A binder at this site has to cover exposed aromatic and aliphatic side chains, mostly on β-strands, while accommodating the lysines and arginine that lie among them. The surface belongs to a DUF5659 domain-containing protein from Eubacteriales, and the binder is a nanobody. All structures and outcomes here are computed predictions, and none has been measured.

Target sequence: MGNSKYFYCYSYKLMCFLKSYGFRYVFKGKNSNSKSTYYAFKKSVDLDNVIILWNTIKYKLKEHKE

Starting nanobody: QVQLVESGGGLAKPGGSLRLSCVATGTSNPIGLMGWYRQAPGKDRELVAEIDNDGDTDYADSVKGRFTISRDDAKNAVYLQMSDLKSEDTAVYYCNIYVEVIRGGQYDIEEYWGQGTRVTVSS

Folding the sequences together gives this model.
Amino acid sequence: MGNSKYFYCYSYKLMCFLKSYGFRYVFKGKNSNSKSTYYAFKKSVDLDNVIILWNTIKYKLKEHKE
Amino acid sequence: QVQLVESGGGLAKPGGSLRLSCVATGTSNPIGLMGWYRQAPGKDRELVAEIDNDGDTDYADSVKGRFTISRDDAKNAVYLQMSDLKSEDTAVYYCNIYVEVIRGGQYDIEEYWGQGTRVTVSS
């Protein structure tokens, strides 16, 4: 169920990528079970588009590996 | 229930100073991003300054070098030190915070707003 107003980002690299495009997390916390740091971003169409861009770049970089 | 109490507004002369305070009550949960927004008559509300969990800050261009945001997590408080005030700083100032909450055994984030404190800068 996608009811949350927030995207919970567990990737430091993705967090840095989002920040470079002018997005700011509204909360930084730790998952109590995994001890992993997470960054909560408000969901928006612009945020989704940048996440799609991120995934596209990662996919293209994997295609170059031999 | 979380409540935000703003104070420190009022009248100032150009070049003067004011210090705004916002205290969150009704929660012991961690507070995330804290910020100040303002709204002048007939205008949209705009971001003035914000400060995150790590103390990293961001400011509107119009207030850089004149305003300083700070936080005191022991008091659940955020402050805005306003210096070199100008007539264009006249507005109602609103405190905004994000708080981690637990709903049905799951973590979520809630956004809260204060009622506003008026700042008037006039010669």
């Amino acid at each position: 169920m996608g009811n949350s107003k927030y995207f919970y980002c567990y990737s430091y690299k993705l967090m840095c990528f989002l920040k470079s495009y002018g997005f700011r997390y509204v909360f930084k916390g730790k998952n109590s079970n995994s001890k992993s740091t997470y960054y909560a971003f408000k969901k928006s169409v612009d945020l989704d588009n940048v996440i799609i861009l991120w995934n596209t770049i990662k996919y293209k970089l994997k295609e170059h590996k031999e | 229930q979380v409540q935000l109490v703003e104070s420190g507004g009022g009248l100032a002369k150009p070049g003067g100073s004011l210090r705004l305070s916002c205290v969150a009550t009704g929660t012991s949960n961690p507070i995330g991003l804290m910020g100040w927004y303002r709204q002048a008559p007939g205008k949209d509300r705009e971001l003035v300054a914000e400060i995150d969990n790590d103390g990293d800050t961001d400011y509107a261009d119009s207030v850089k070098g004149r305003f300083t945001i700070s936080r005191d997590d022991a008091k659940n408080a955020v402050y805005l030190q306003m210096s070199d005030l100008k007539s264009e700083d006249t507005a109602v100032y609103y405190c905004n915070i994000y708080v981690e909450v637990i709903r049905g055994g799951q973590y979520d984030i809630e956004e809260y707003w204060g009622q506003g404190t008026r700042v008037t800068v006039s010669s």

Numbering is sequential along each chain and follows no antibody scheme. Every mutation is in the nanobody, and each mutant is compared with the working design, the best one up to that point.

## D52T

D52T, in CDR2, comes out ahead of the starting design in the prediction. The aspartate forms a salt bridge with target R24 and rests against target Y25, whereas threonine lies against both. Binder D56 now pairs with the arginine, binder D58 settles against it, and binder D54 gains packing with the tyrosine. This acidic loop may have a charge to spare. D52T enters the working design.

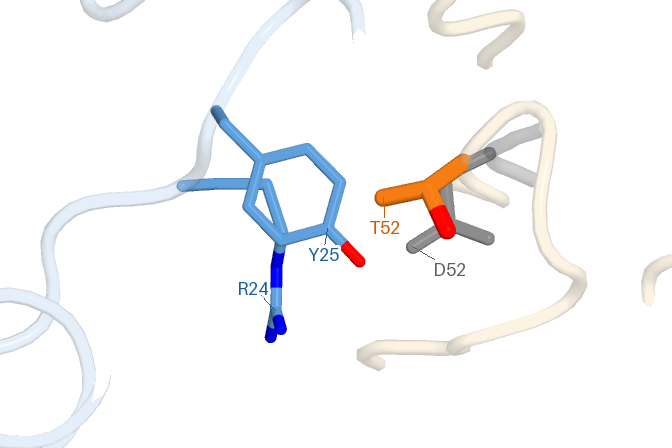
D52T beside target R24 and Y25, with the old side chain in gray, the new one in orange and target residues in blue. Each close-up shows one of several predicted models, with close polar atoms joined by dashes; the text counts only contacts that most of the models share.

## Y98W

Y98W, in CDR3, gives a poorer predicted binder. Tryptophan keeps the tyrosine's contact with target V26 and also reaches target Y6. However, the salt bridge from binder E111 to target K42 disappears, and binder L33 and T52 lose their packing against target R24. Despite gains in CDR2, the larger ring appears to cost more than it adds. Y98 stays.

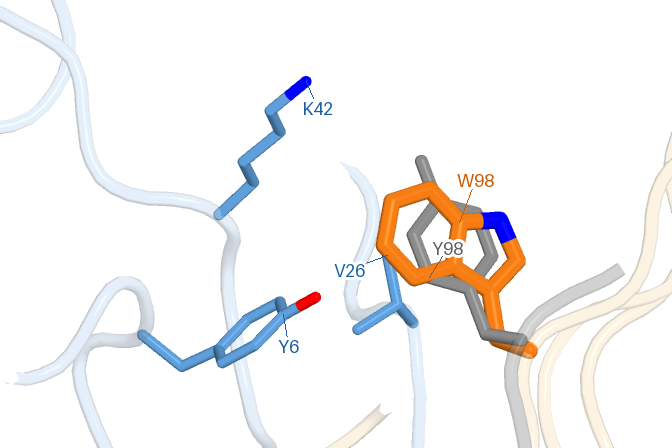
Y98W with target Y6, V26 and K42.

## D108E

D108E leaves the prediction about level. This CDR3 aspartate only grazes target Y6 and Y8, and glutamate grazes just the latter. Neighboring binder I109 gains packing against target Y8 but loses a backbone hydrogen bond to target Y6, possibly an even trade. The mutation is not kept.

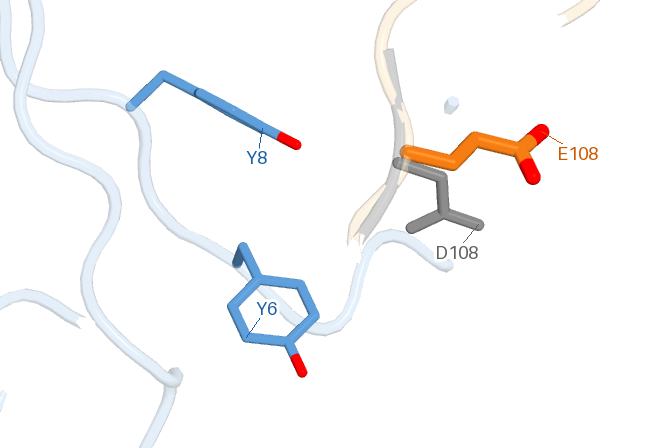
D108E with target Y6 and Y8.

## G32M/Y107A

The double mutant G32M/Y107A falls far behind in the prediction. Beforehand, G32 in CDR1 lightly brushes target V26 and F27, as Y107 in CDR3 does target Y8 and S32. The mutant cannot be placed reliably on the target, so there are no new contacts to interpret. Methionine may not fit where glycine sits, but the two mutations cannot be judged separately. Both are dropped.

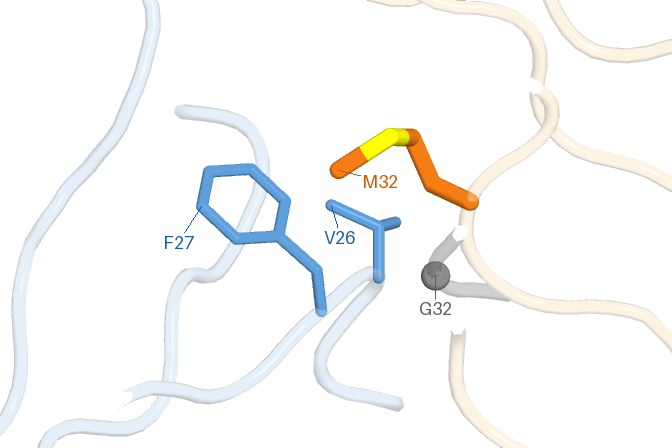
G32M with target V26 and F27.

## T57S

With T57S, predicted binding is essentially unchanged. The CDR2 threonine makes only glancing contact with target R24, and serine has no consistent partner, suggesting that the lost methyl group matters little. The working design retains T57.

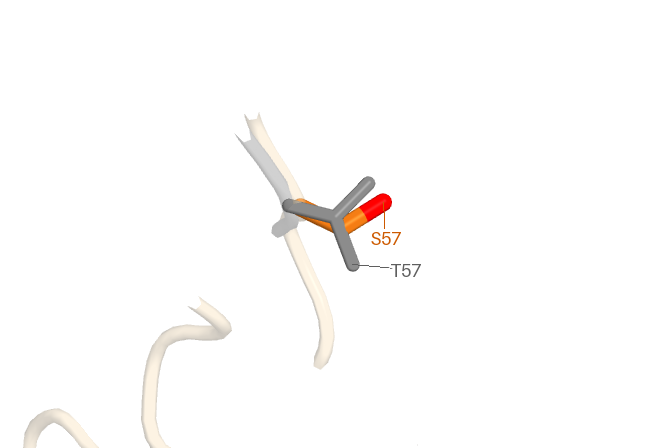
T57S, with no target residue near enough to be drawn.

## Y98M

Y98M makes a much poorer predicted binder and is set aside. Methionine still meets target V26, but target R24 loses its packing with binder L33 and T52 and a salt bridge with binder D58. Since both a larger ring and a flexible chain do worse, tyrosine's particular shape may help seat the surrounding interface.

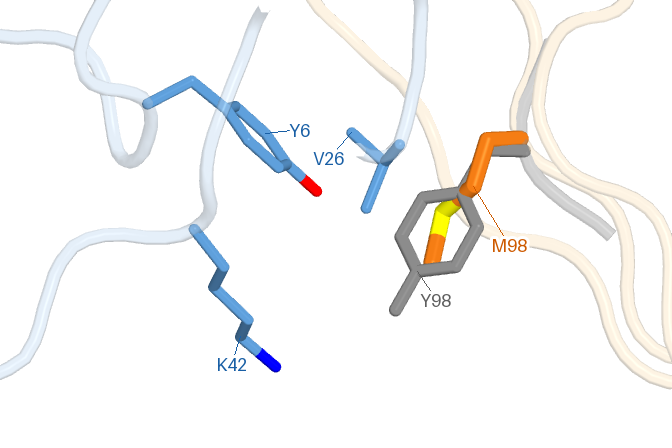
Y98M with target Y6, V26 and K42.

## D54E

D54E, in CDR2, comes out far behind in the prediction. Aspartate hydrogen-bonds to target Y25 and lies against its ring while forming a salt bridge with target K28. Glutamate holds the lysine but lets go of the tyrosine, and binder D56 loses its salt bridge to target R24. With the charge unchanged, the likely problem is that an extra methylene misplaces the carboxylate. D54 remains.

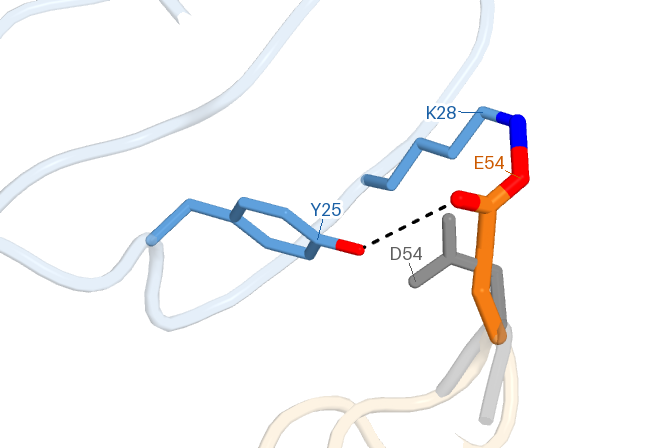
D54E with target Y25 and K28.

## E50N

E50N yields a better predicted binder. The CDR2 glutamate's salt bridge and packing with target R24 give way to a hydrogen bond from asparagine. The arginine also gains a backbone hydrogen bond with binder D56, while losing contacts with binder L33, T52 and D58. These exchanges do not clearly explain the gain, though a neutral amide may ease repulsion among the loop's acids. E50N joins D52T in the working design.

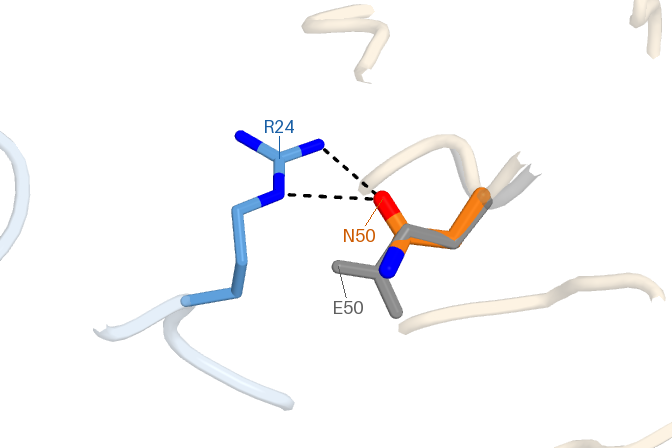
E50N with target R24.

## D56N/Y98W

Together, D56N/Y98W put the design far behind in the prediction. In CDR2, D56 forms salt bridges with target K19 and R24, while asparagine instead hydrogen-bonds to target K19 and Y25. At binder position 98, either ring contacts target Y6 and V26. Hydrogen bonds from binder N50 to target R24 and from binder E100 to target Y38 also vanish. Losing the charge plausibly hurts, but Y98W is unfavorable alone in an earlier design and may share the blame. Neither is adopted.

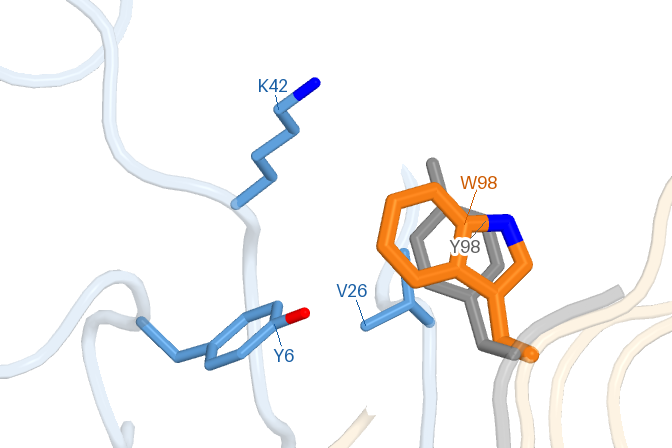
Y98W from the double mutant, with target Y6, V26 and K42.

## D56S

The single mutant D56S is a far poorer predicted binder. Serine still hydrogen-bonds to target R24, but the salt bridges to target K19 and R24 are gone. No contacts change elsewhere, which points to the negative charge as what this position supplies. D56 is retained.

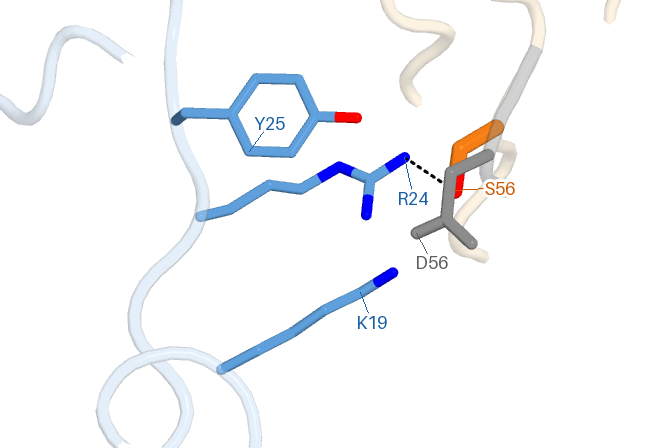
D56S with target K19, R24 and Y25.

## T52I

The prediction places T52I far behind the working design. Isoleucine keeps threonine's contact with target Y25 and adds target V26. Around it, binder D54 and D58 lose their packing against target Y25 and R24 respectively, and binder I109 loses its backbone hydrogen bond to target Y6. A bulkier side chain with no hydroxyl may disturb this polar cluster, and T52 stays.

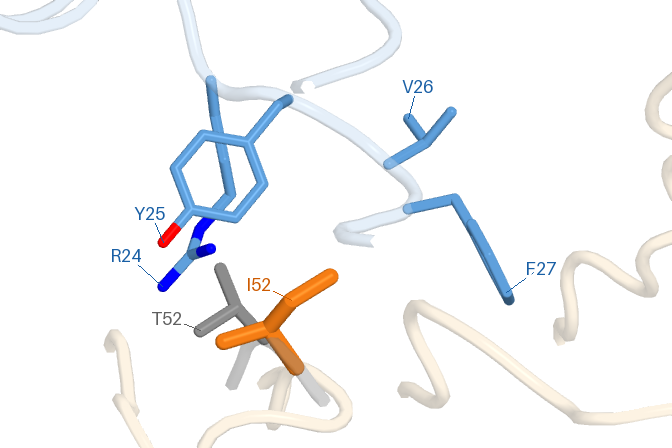
T52I with target R24, Y25, V26 and F27.

## I31V

I31V makes no appreciable difference to the prediction. Either side chain at this CDR1 position only skims target F27, so shortening it probably gives up little. It is not carried forward.

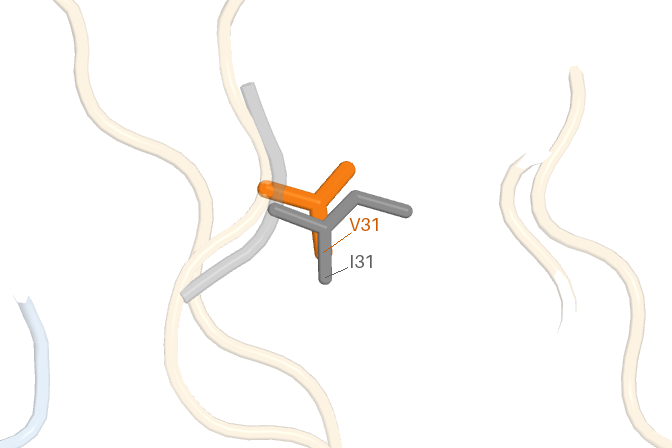
I31V, with no target residue close enough to show.

## D108S

D108S roughly ties with the working design in the prediction and is not kept. Aspartate has marginal contact with target S4, Y6 and Y8, and serine has none that persists. Taken with D108E, this suggests that neither length nor charge matters much here.

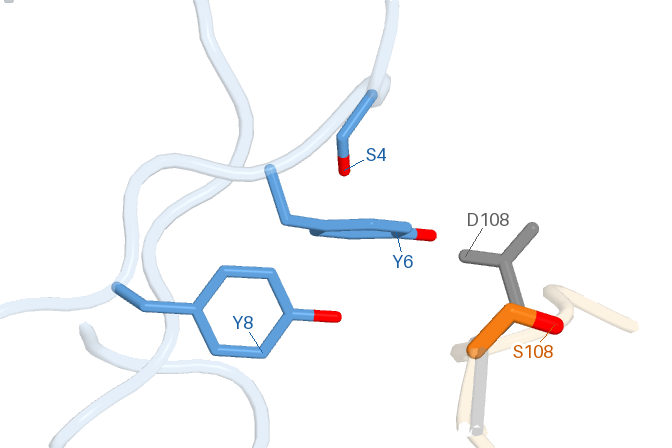
D108S with target S4, Y6 and Y8.

## L33E

L33E, in CDR1, produces a much poorer predicted binder. Glutamate preserves leucine's packing and backbone-to-backbone hydrogen bond with target V26, and adds a salt bridge to target R24. Although CDR3 picks up some contacts, binder D56 and I109 lose backbone hydrogen bonds, and I109 comes away from target V26. The new ion pair probably fails to repay the cost of placing a charge against valine, near an already acidic CDR2. L33 stays.

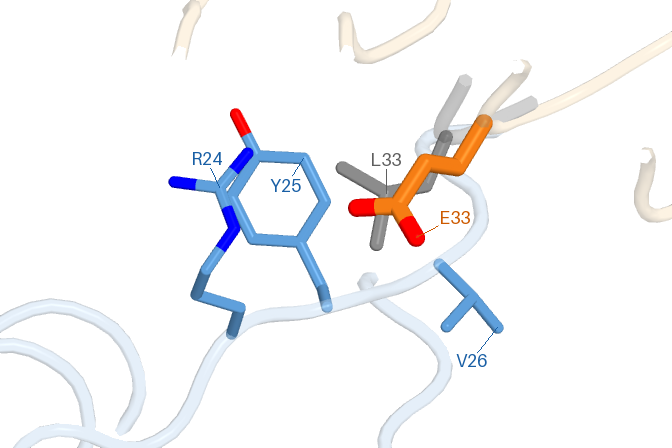
L33E with target R24, Y25 and V26.

## Y107G/I109F

Y107G/I109F, both in CDR3, comes out ahead in the prediction. Where tyrosine hardly reaches target Y8, glycine makes backbone hydrogen bonds to target Y8 and Y38. Phenylalanine keeps isoleucine's backbone hydrogen bond to target Y6 and its packing with target Y6, V26 and F27, and extends to target A40.

Elsewhere, binder T52 and G104 gain hydrogen bonds to target Y25 and S32 respectively, while binder E100 loses its bond to target Y38. Glycine may let the loop lie closer while the ring fills a hydrophobic patch, but neither mutation is tested alone. Both enter the working design.

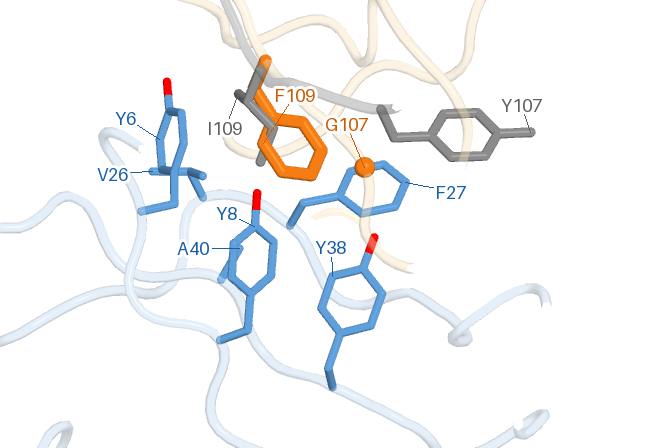
Y107G/I109F with target Y6, Y8, V26, F27, Y38 and A40.

## T52P/F109W

T52P/F109W is a far poorer predicted binder. Proline still rests against target Y25 but lacks threonine's hydrogen bond to it. Tryptophan keeps phenylalanine's contacts and adds target Y8. The nanobody shifts on the target, with binder P30 and E100 losing their packing against target F27, and binder N53 against target K28. Proline's rigidity, tryptophan's bulk or both could be responsible, and neither is kept.

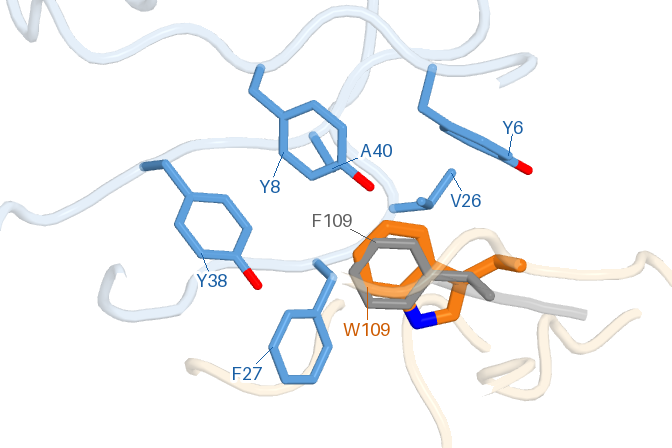
F109W with target Y6, Y8, V26, F27, Y38 and A40.

## The resulting design and the target's preferences

The best design overall is E50N/D52T/Y107G/I109F, a far better predicted binder than the starting nanobody, with a confidently modelled interface.

Final sequence: QVQLVESGGGLAKPGGSLRLSCVATGTSNPIGLMGWYRQAPGKDRELVANITNDGDTDYADSVKGRFTISRDDAKNAVYLQMSDLKSEDTAVYYCNIYVEVIRGGQGDFEEYWGQGTRVTVSS

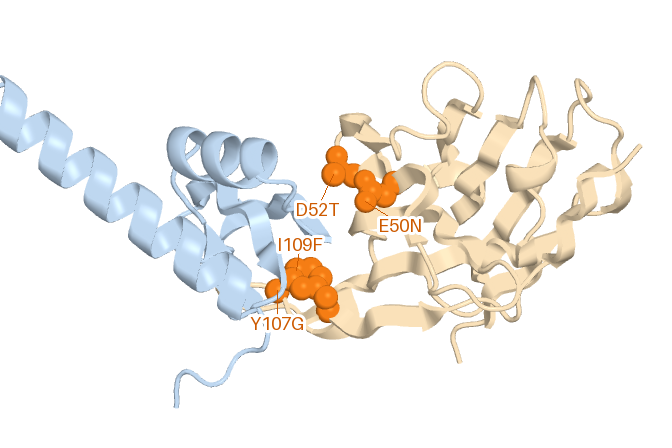
The final complex, with the target in pale blue, the binder in pale orange and side chains that differ from the start as orange spheres.

Against the target's basic side chains, the predictions favor precisely placed acids: binder D54 for target Y25 and K28, and binder D56 for target K19 and R24. Nearby binder positions 50 and 52 do better with compact, neutral, polar residues, asparagine and threonine, than with the original acids. In CDR3, binder E111 pairs with target K42.

Over the hydrophobic strands, the predictions favor binder L33 and Y98 against target V26. They also favor the combination of binder G107, whose backbone bonds to target tyrosines, and F109, which covers target Y6, V26, F27 and A40. Binder positions 31, 57 and 108 tolerate the modest changes tried but gain nothing from them.

The binder changes they disfavor are lengthening D54, removing the charge of D56, placing an acid at 33 or isoleucine at 52, and exchanging Y98 for tryptophan or methionine. G32M/Y107A and T52P/F109W are disfavored as pairs. An added contact at the mutated residue is a poor guide on this target, because it often comes with losses elsewhere in the interface.